# Mutating a minibinder against 4-hydroxybenzoyl-CoA thioesterase

The target is a 4-hydroxybenzoyl-CoA thioesterase from an Oceanospirillaceae bacterium. The site is a mostly helical surface that mixes hydrophobic and polar side chains, and the binder is a 64-residue miniprotein.

Target sequence: MPSALQTLQTPVLKDWIDYNDHLNDAYYLVIFTKATDTLQNHLGLTLEHIKNTGETLFTVESHLAYVQQIGVGEMVTVTSKILETDTKRMRIFHSMFNDQDELLATVEMLLICYNLESQKVTDFSLMMQQSLSLFASEYGPLTWPENAGKGIALKRA

Starting binder: MKRIPVEDLTDENLEEITKALAEKEGYKGYNLIEKRKKNPKLFERNIKIMQSVYNIYLEEKEAQ

Backbone model:
């Protein structure tokens, strides 16, 4: 059983490059946001579902770690895990790799269920509860990423 | 309805699930026959989810 969902595979686009000929640090997050969109669609949180119910996810917090540079035209692959959930929140983890399976970057995100019609944080719908349960079955047992939950510090823990 | 493997679901099964879900606010417009035609790759996962939702609603209705 795979331990993570492949959520994106793309070459690094010319528009994403900084003056150093490497992927601009802001565009790592752009790529990870596309991976989040793919994960949401995979879970059934599609535009159709959002339109019908108002249920969506807002990003509350992101922690980005940069490991290695990459240049235009090189292929990146993103894999995604759901580390934990509660009744209204989802903690996800994306990892970005080059075509040699070397880690380029990670992002850990906290997402919260929000309803656009009521304009409030809400519990996950029954559909989302069942989808998250299925996801855990499809991508288990979970291997916790080494840097999950780590803050920025000069001394490594 | 018993759990039916996705490859064995008939149009009648999908119509029954679709009809039962259509009464719920969040599931209006869900047409599982259309979803099977439009995106077969996503059909398998989405229908598993919708069967689970349908079965829960069925159990709730019979418990009342």
């Amino acid at each position: 059983m795979p331990s993570a969902l492949q959520t994106l595979q793309t070459p690094v686009l010319k528009d994403w490059i900084d003056y150093n000929d490497h992927l601009n640090d802001a565009y790592y997050l752009v790529i990870f946001t596309k991976a989040t969109d793919t994960l949401q669609n995979h879970l059934g949180l599609t535009l159709e579902h959002i339109k019908n119910t108002g249920e969506t996810l807002f990003t509350v917090e992101s922690h980005l770690a940069y490991v290695q540079q990459i240049g235009v035209g090189e292929m990146v692959t993103v894999t995604s895990k759901i580390l934990e959930t509660d009744t209204k929140r989802m903690r996800i983890f994306h990892s970005m790799f080059n075509d040699q399976d070397e880690l380029l970057a990670t992002v850990e995100m906290l997402l919260i269920c929000y309803n656009l019609e009521s304009q409030k944080v809400t519990d996950f719908s029954l559909m989302m509860q069942q989808s998250l349960s299925l996801f855990a079955s499809e991508y288990g047992p979970l291997t916790w990423p080494e840097n999950a939950g780590k803050g920025i510090a000069l001394k490594r823990a | 309805m018993k759990r039916i493997p996705v490859e064995d679901l008939t149009d009648e099964n999908l119509e029954e699930i679709t009809k039962a879900l259509a009464e719920k606010e969040g599931y209006k417009g869900y047409n599982l026959i259309e979803k099977r035609k439009k995106n077969p790759k996503l059909f398998e996962r989405n229908i598993k989810i919708m069967q689970s939702v349908y079965n829960i609603y069925l159990e709730e209705k019979e418990a009342q």

At the start, the binder's third helix lies along target Leu126, Met127, Gln130, Ser131 and Leu134, with binder Arg45 reaching target His42 and Glu138. A binder loop carries Tyr27 and Tyr30 to target Met127 and His49, respectively.

Each step mutates the best binder so far, called the parent, and is compared with it. All structures and outcomes here come from computer predictions of the interface, with nothing measured at the bench.

## Step 1: p.Ile49Leu and p.Val53Ile

Together, p.Ile49Leu and p.Val53Ile make a poorer predicted binder. In the parent's third helix, Ile49 rests on target Met127 and Ser131, and Val53 on target Leu126. The variant cannot be placed reliably. Both mutations stay hydrophobic, so shape may be the problem, though neither can be blamed alone.

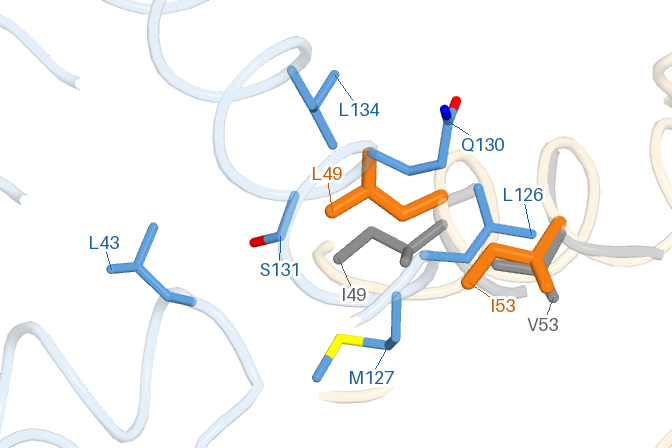
The p.Ile49Leu and p.Val53Ile variant on the parent's pose near target Leu126, Met127 and Ser131, with old side chains gray, new ones orange and target residues blue. Each close-up shows one of several predicted models, with close polar atoms joined by dashes; the text counts only contacts that most of the models share.

## Step 2: p.Glu25Ile and p.Lys35Gln

The pair p.Glu25Ile and p.Lys35Gln is a predicted loss. The parent's Glu25, in the first helix, only grazes target Asn52, while its Lys35, in the second, forms a salt bridge with target Glu48. Both charges disappear at once, and with no dependable pose their effects cannot be separated.

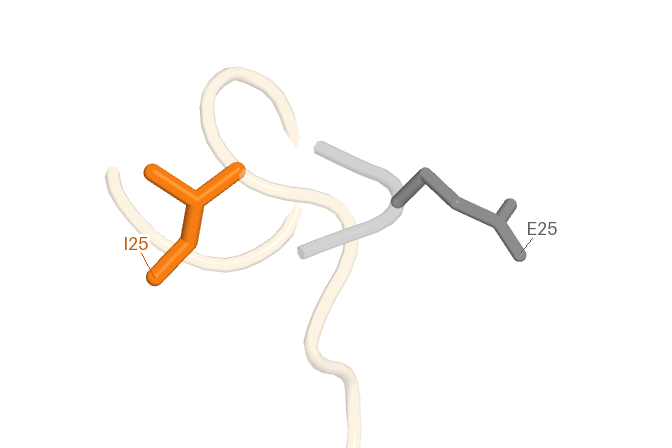
The p.Glu25Ile mutation overlaid on the parent's pose, with no target residue near enough to draw.

## Step 3: p.Gly26Tyr

With p.Gly26Tyr, the design is less likely to bind, by the model. Binder Gly26 sits in the loop, just brushing target Asn52 and Thr53, and the variant finds no convincing position. Glycine takes little room and allows unusual backbone angles, either of which the loop may need.

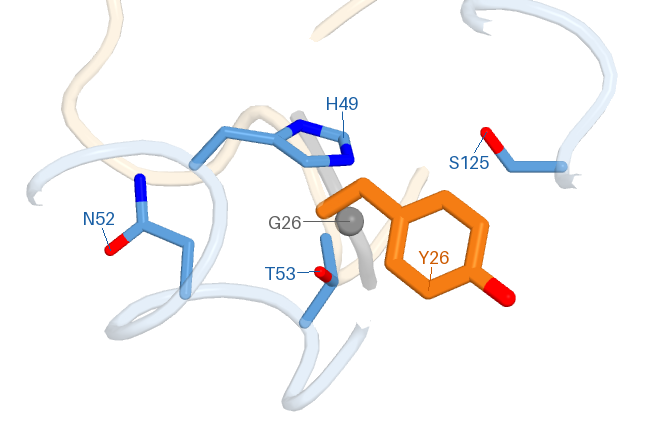
The p.Gly26Tyr variant on the parent's pose, beside target His49, Asn52, Thr53 and Ser125.

## Step 4: p.Tyr27Leu and p.Lys48Met

Combining p.Tyr27Leu and p.Lys48Met is expected to give a weaker binder. The parent's Tyr27 lies against target Met127 and hydrogen bonds to its backbone, while binder Lys48, in the third helix, leans on target Leu134. Leucine's side chain cannot make that bond, a plausible cost, but the new pose is uncertain and either mutation could be responsible.

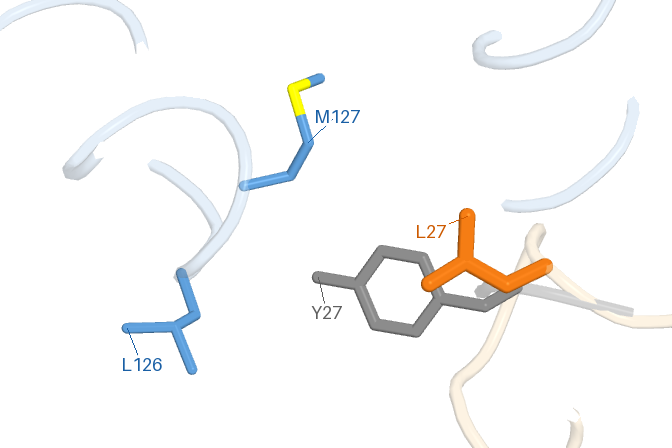
The p.Tyr27Leu mutation superimposed on the parent's pose, with target Leu126 and Met127.

## Step 5: p.Asn46Trp and p.Ile49Val

The third-helix mutations p.Asn46Trp and p.Ile49Val bring a predicted gain, and both carry forward. Binder Asn46 hardly reaches target Gly44, and Trp46 has no consistent contact at this stage. Binder Val49 keeps isoleucine's contacts with target Met127 and Ser131 and adds Gln130, while binder Val53 now reaches target Met127. The smaller valine may let the helix settle closer, although tryptophan could also contribute.

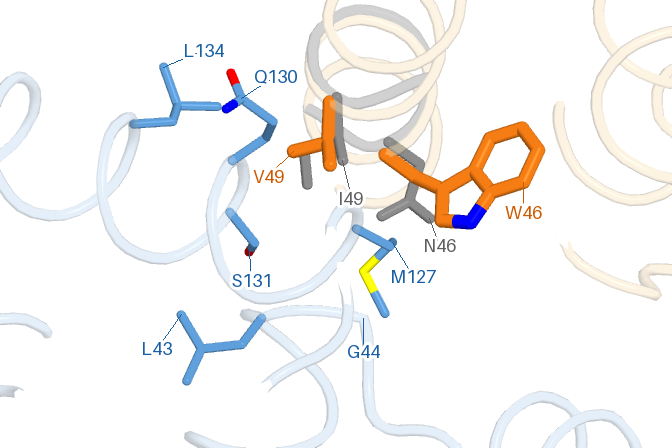
The p.Asn46Trp and p.Ile49Val mutations near target Gly44, Met127, Gln130 and Ser131.

## Step 6: p.Gly26Arg

The mutation p.Gly26Arg makes a far poorer predicted binder. The parent's glycine only skims target Asn52, yet with arginine the model cannot settle on a complex. Both an aromatic and a charged replacement fare badly, suggesting a need for space or backbone freedom.

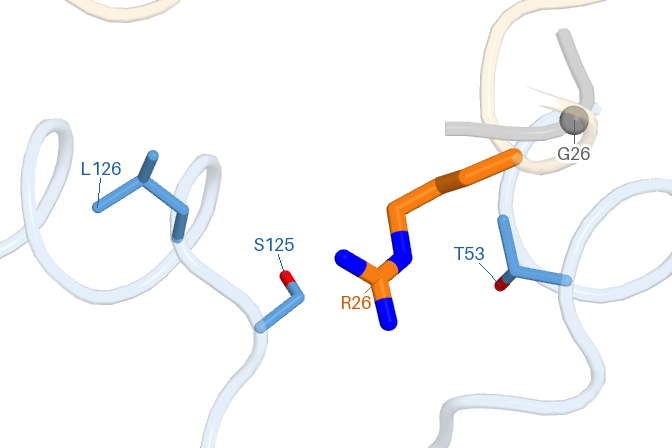
The p.Gly26Arg variant on the parent's pose, near target Thr53, Ser125 and Leu126.

## Step 7: p.Arg45Met

A large predicted loss follows p.Arg45Met. From the binder's third helix, Arg45 hydrogen bonds to the side chains and backbones of target His42 and Ser131. It also presses against target His42, Leu134 and Glu138, forming a salt bridge with the last. The variant has no trustworthy pose, probably because methionine offers length without arginine's charge or hydrogen bond donors.

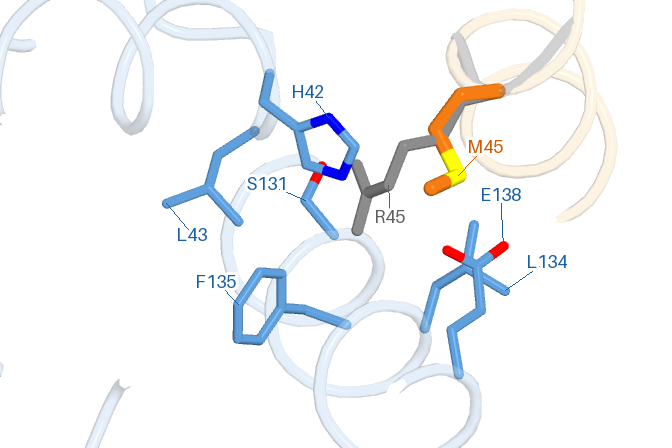
The p.Arg45Met mutation among target His42, Ser131, Leu134 and Glu138.

## Step 8: p.Leu21Val

With p.Leu21Val, the design is far more likely to bind, by the model, and becomes the parent. In the binder's first helix, Leu21 has no lasting target contact, whereas Val21 meets target Met127. Binder Glu25 now lies against target Leu126 and Met127 and hydrogen bonds to the Leu126 backbone.

The shorter side chain may let this helix approach the target. That apparently outweighs the lost hydrogen bond from binder Ser52 to target Gln130, and the lost packing of binder Arg45 and Tyr57 against target Glu138 and Leu126, respectively.

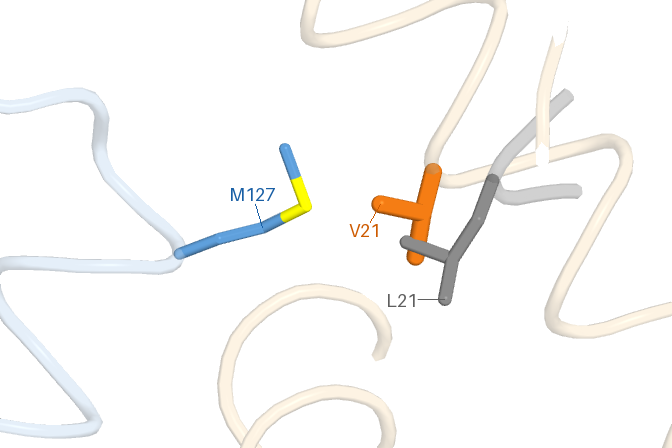
The p.Leu21Val mutation beside target Met127.

## Step 9: p.Glu25Asp

The p.Glu25Asp variant is expected to be a much weaker binder. Asp25 holds none of glutamate's contacts with target Leu126 and Met127. Binder Val21 also leaves target Met127, and binder Tyr30 stops packing against target Glu48 and His49, though binder Tyr57 regains target Leu126. Since the charge is unchanged, aspartate's shorter reach is a likely cause.

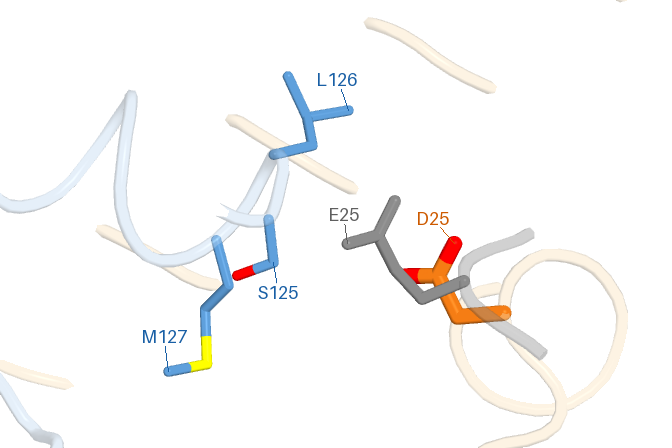
The p.Glu25Asp mutation with target Ser125, Leu126 and Met127.

## Step 10: p.Ile56Met

Introducing p.Ile56Met in the third helix gives a poorer predicted binder. Both side chains touch target Leu126 and Gln130, so the contacts do not explain the difference.

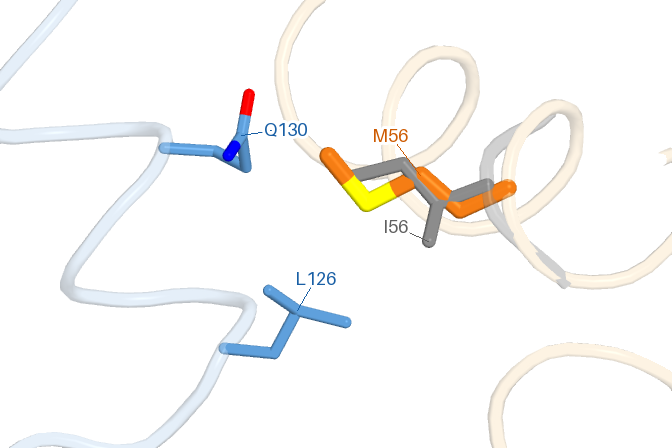
The p.Ile56Met mutation next to target Leu126 and Gln130.

## Step 11: p.Lys35Leu

The mutation p.Lys35Leu is a predicted gain and joins the parent. Lysine's salt bridge to target Glu48 goes, and leucine makes no stable target contact. In the binder's loop, however, Tyr27 gains packing and a hydrogen bond with target His49, and Tyr30 bonds to the backbone of target Gly44.

Meanwhile, binder Val21 loses target Met127, binder Tyr27 loses target Thr53, and binder Glu25 gives up its bond to target Leu126. The benefit seems indirect, perhaps from a better seated loop.

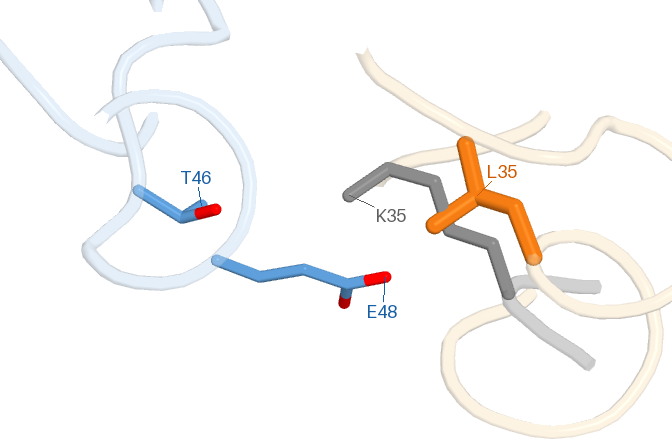
The p.Lys35Leu mutation near target Thr46 and Glu48.

## Step 12: p.Leu42Thr and p.Val49Tyr

Pairing p.Leu42Thr with p.Val49Tyr leaves the design far less likely to bind, by the model. The parent's Leu42, in the third helix, lightly brushes target Asn41, His42, Gly44 and Thr46, while its Val49 nestles among target Met127, Gln130 and Ser131. No reliable complex emerges. Tyrosine may be too large for that space, but threonine's share is unknown.

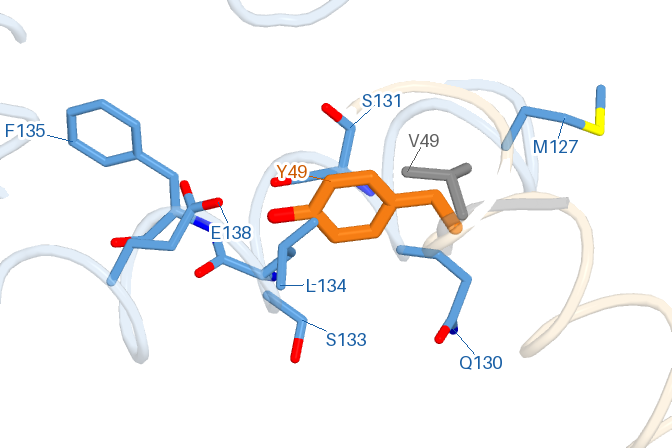
The p.Val49Tyr mutation on the parent's pose, among target Met127, Gln130, Ser131 and Leu134.

## Step 13: p.Leu42Phe

A weaker binder is expected from p.Leu42Phe. The ring turns leucine's glancing touch into packing against target Gly44 and Thr46, and binder Tyr27 and Ile56 pick up target Thr53 and Gln130, respectively. But the binder's loop loses Tyr27's packing with target His49, Gly29's hydrogen bond to target Asn52 and Tyr30's to target Gly44. The added bulk may displace the loop.

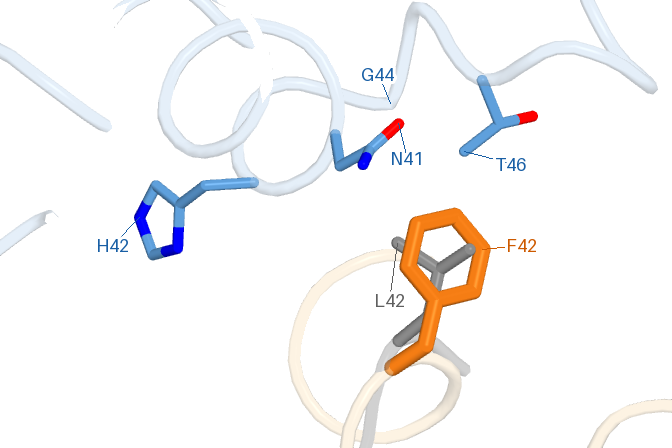
The p.Leu42Phe mutation beside target Asn41, His42, Gly44 and Thr46.

## Step 14: p.Tyr27Lys and p.Val49Trp

Together, p.Tyr27Lys and p.Val49Trp cause a large predicted loss. Lysine removes the ring that touches target His49 and Met127, while tryptophan adds bulk where valine fits against target Met127, Gln130 and Ser131. Either could explain why the variant lacks a credible pose.

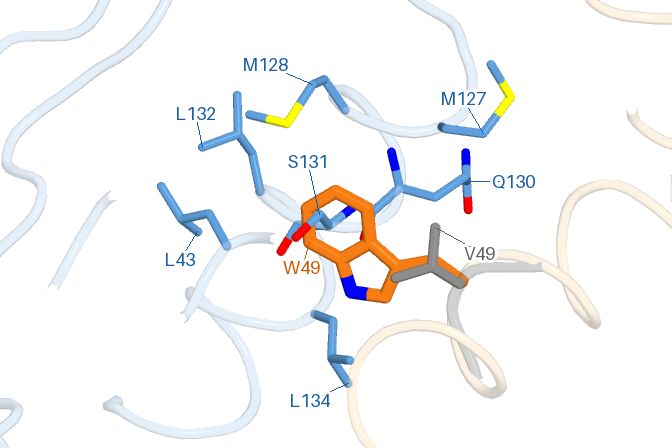
The p.Val49Trp mutation overlaid on the parent's pose, near target Met127, Gln130, Ser131 and Leu134.

## Step 15: p.Tyr27Phe

Removing a hydroxyl with p.Tyr27Phe yields a poorer predicted binder. The ring keeps target Met127 but trades His49, hydrogen bond included, for Thr53. Binder Gly29 loses its bond to target Asn52, and binder Tyr30 its bonds to target Gly44 and Thr46.

Binder Val21 regains target Met127, and binder Glu25 bonds to the backbones of target Leu126 and Met127, without making up the difference. The hydroxyl probably helps position the whole loop.

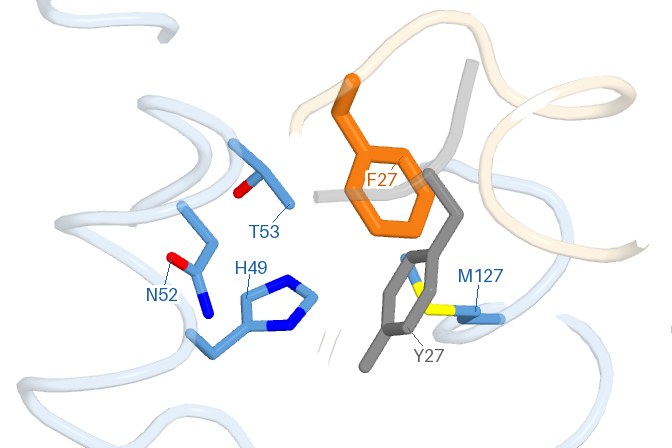
The p.Tyr27Phe mutation with target His49, Asn52, Thr53 and Met127.

## Step 16: p.Lys28Arg

Predicted binding is essentially unchanged by p.Lys28Arg, so the parent stays. In the binder's loop, Lys28 only grazes target Asn52 and Thr53, whereas arginine bonds to the Asn52 backbone and forms a salt bridge with target Glu117. These additions may merely repay the cost of shedding water and ordering a flexible side chain.

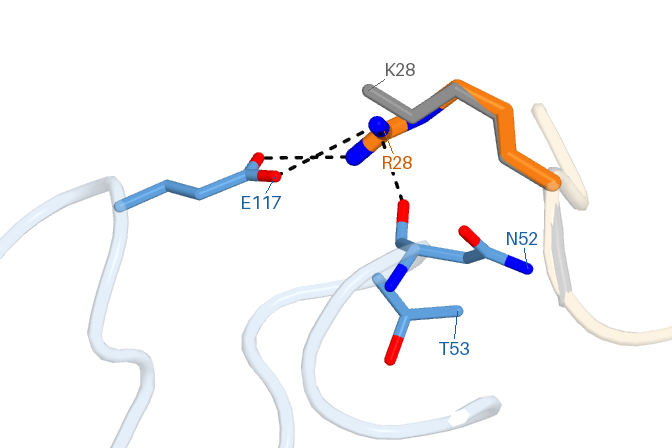
The p.Lys28Arg mutation near target Asn52, Thr53 and Glu117.

## Step 17: p.Ile56Leu

The p.Ile56Leu variant is about as likely to bind as the parent, by the model, and is not kept. Both residues rest on target Leu126. Given methionine's result, this position may prefer a branched hydrophobic side chain.

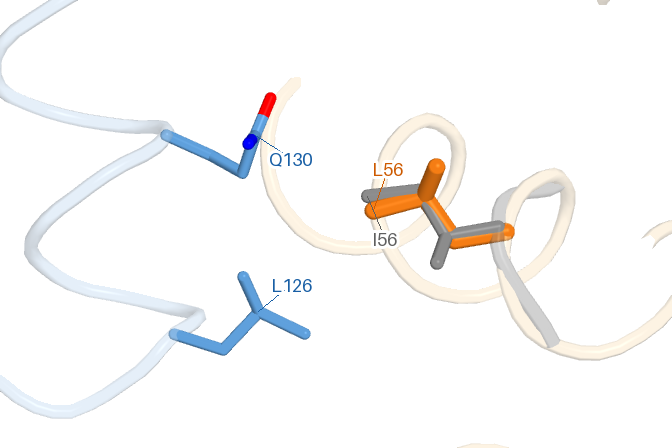
The p.Ile56Leu mutation beside target Leu126 and Gln130.

## Step 18: p.Gly29Met

With p.Gly29Met, the design is expected to be a far weaker binder. The backbone of binder Gly29 hydrogen bonds to target Asn52, which methionine scarcely touches. Binder Glu25 also leaves target Leu126 and Met127, and binder Tyr27 loses its bond to target His49. New loop contacts with target His49, Asn52 and Thr53 do not compensate, suggesting that glycine permits a better fitting loop shape.

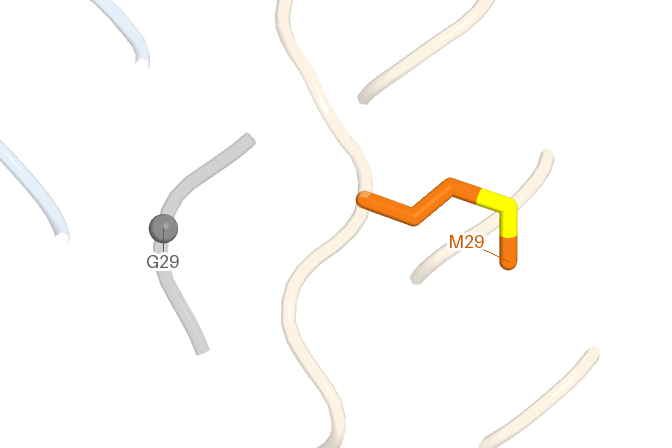
The p.Gly29Met mutation, with the parent laid onto the new pose and no target residue close enough to show.

## The final design

The best design is the one from step 11, carrying p.Leu21Val, p.Lys35Leu, p.Asn46Trp and p.Ile49Val. It is a far better predicted binder than the start, with a confidently modelled interface. In this complex, binder Trp46 lies against target Gly44, His49 and Met127, and binder Lys38 forms a salt bridge with target Glu48.

Final binder: MKRIPVEDLTDENLEEITKAVAEKEGYKGYNLIELRKKNPKLFERWIKVMQSVYNIYLEEKEAQ

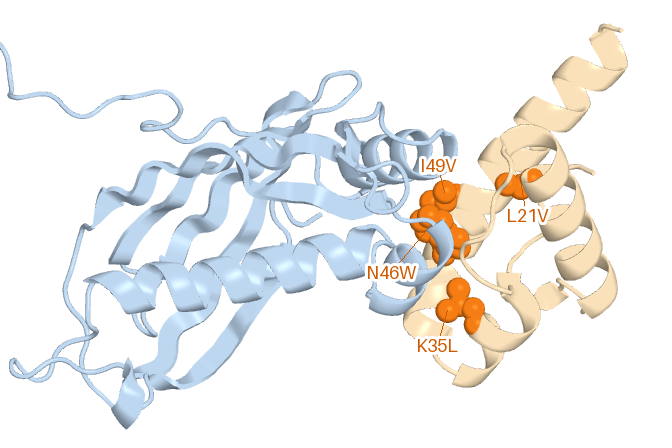
The final complex, with the target pale blue, the binder pale orange and side chains that differ from the start as orange spheres.

## What this target wants

The predictions favor compact hydrophobic side chains along target Leu126, Met127 and Gln130: valine at binder positions 49 and 53, and isoleucine or leucine at 56. Beside them, binder Arg45 supplies a charged, hydrogen bonding anchor among target His42, Ser131 and Glu138.

In the binder's loop, they favor glycine at 26 and 29 and tyrosine at 27, whose hydroxyl bonds to target His49. Binder Tyr30 engages target Gly44 and Thr46, though it is never mutated here. Elsewhere on the binder, Glu25 appears to need its full length, while Val21 and Leu35 seem to help indirectly.

The predictions argue against replacing those glycines, shortening Glu25, swapping Arg45 for methionine, or placing phenylalanine at binder position 42 or methionine at 56. Large aromatics at binder position 49 also look unfavorable, although they appear only alongside other mutations.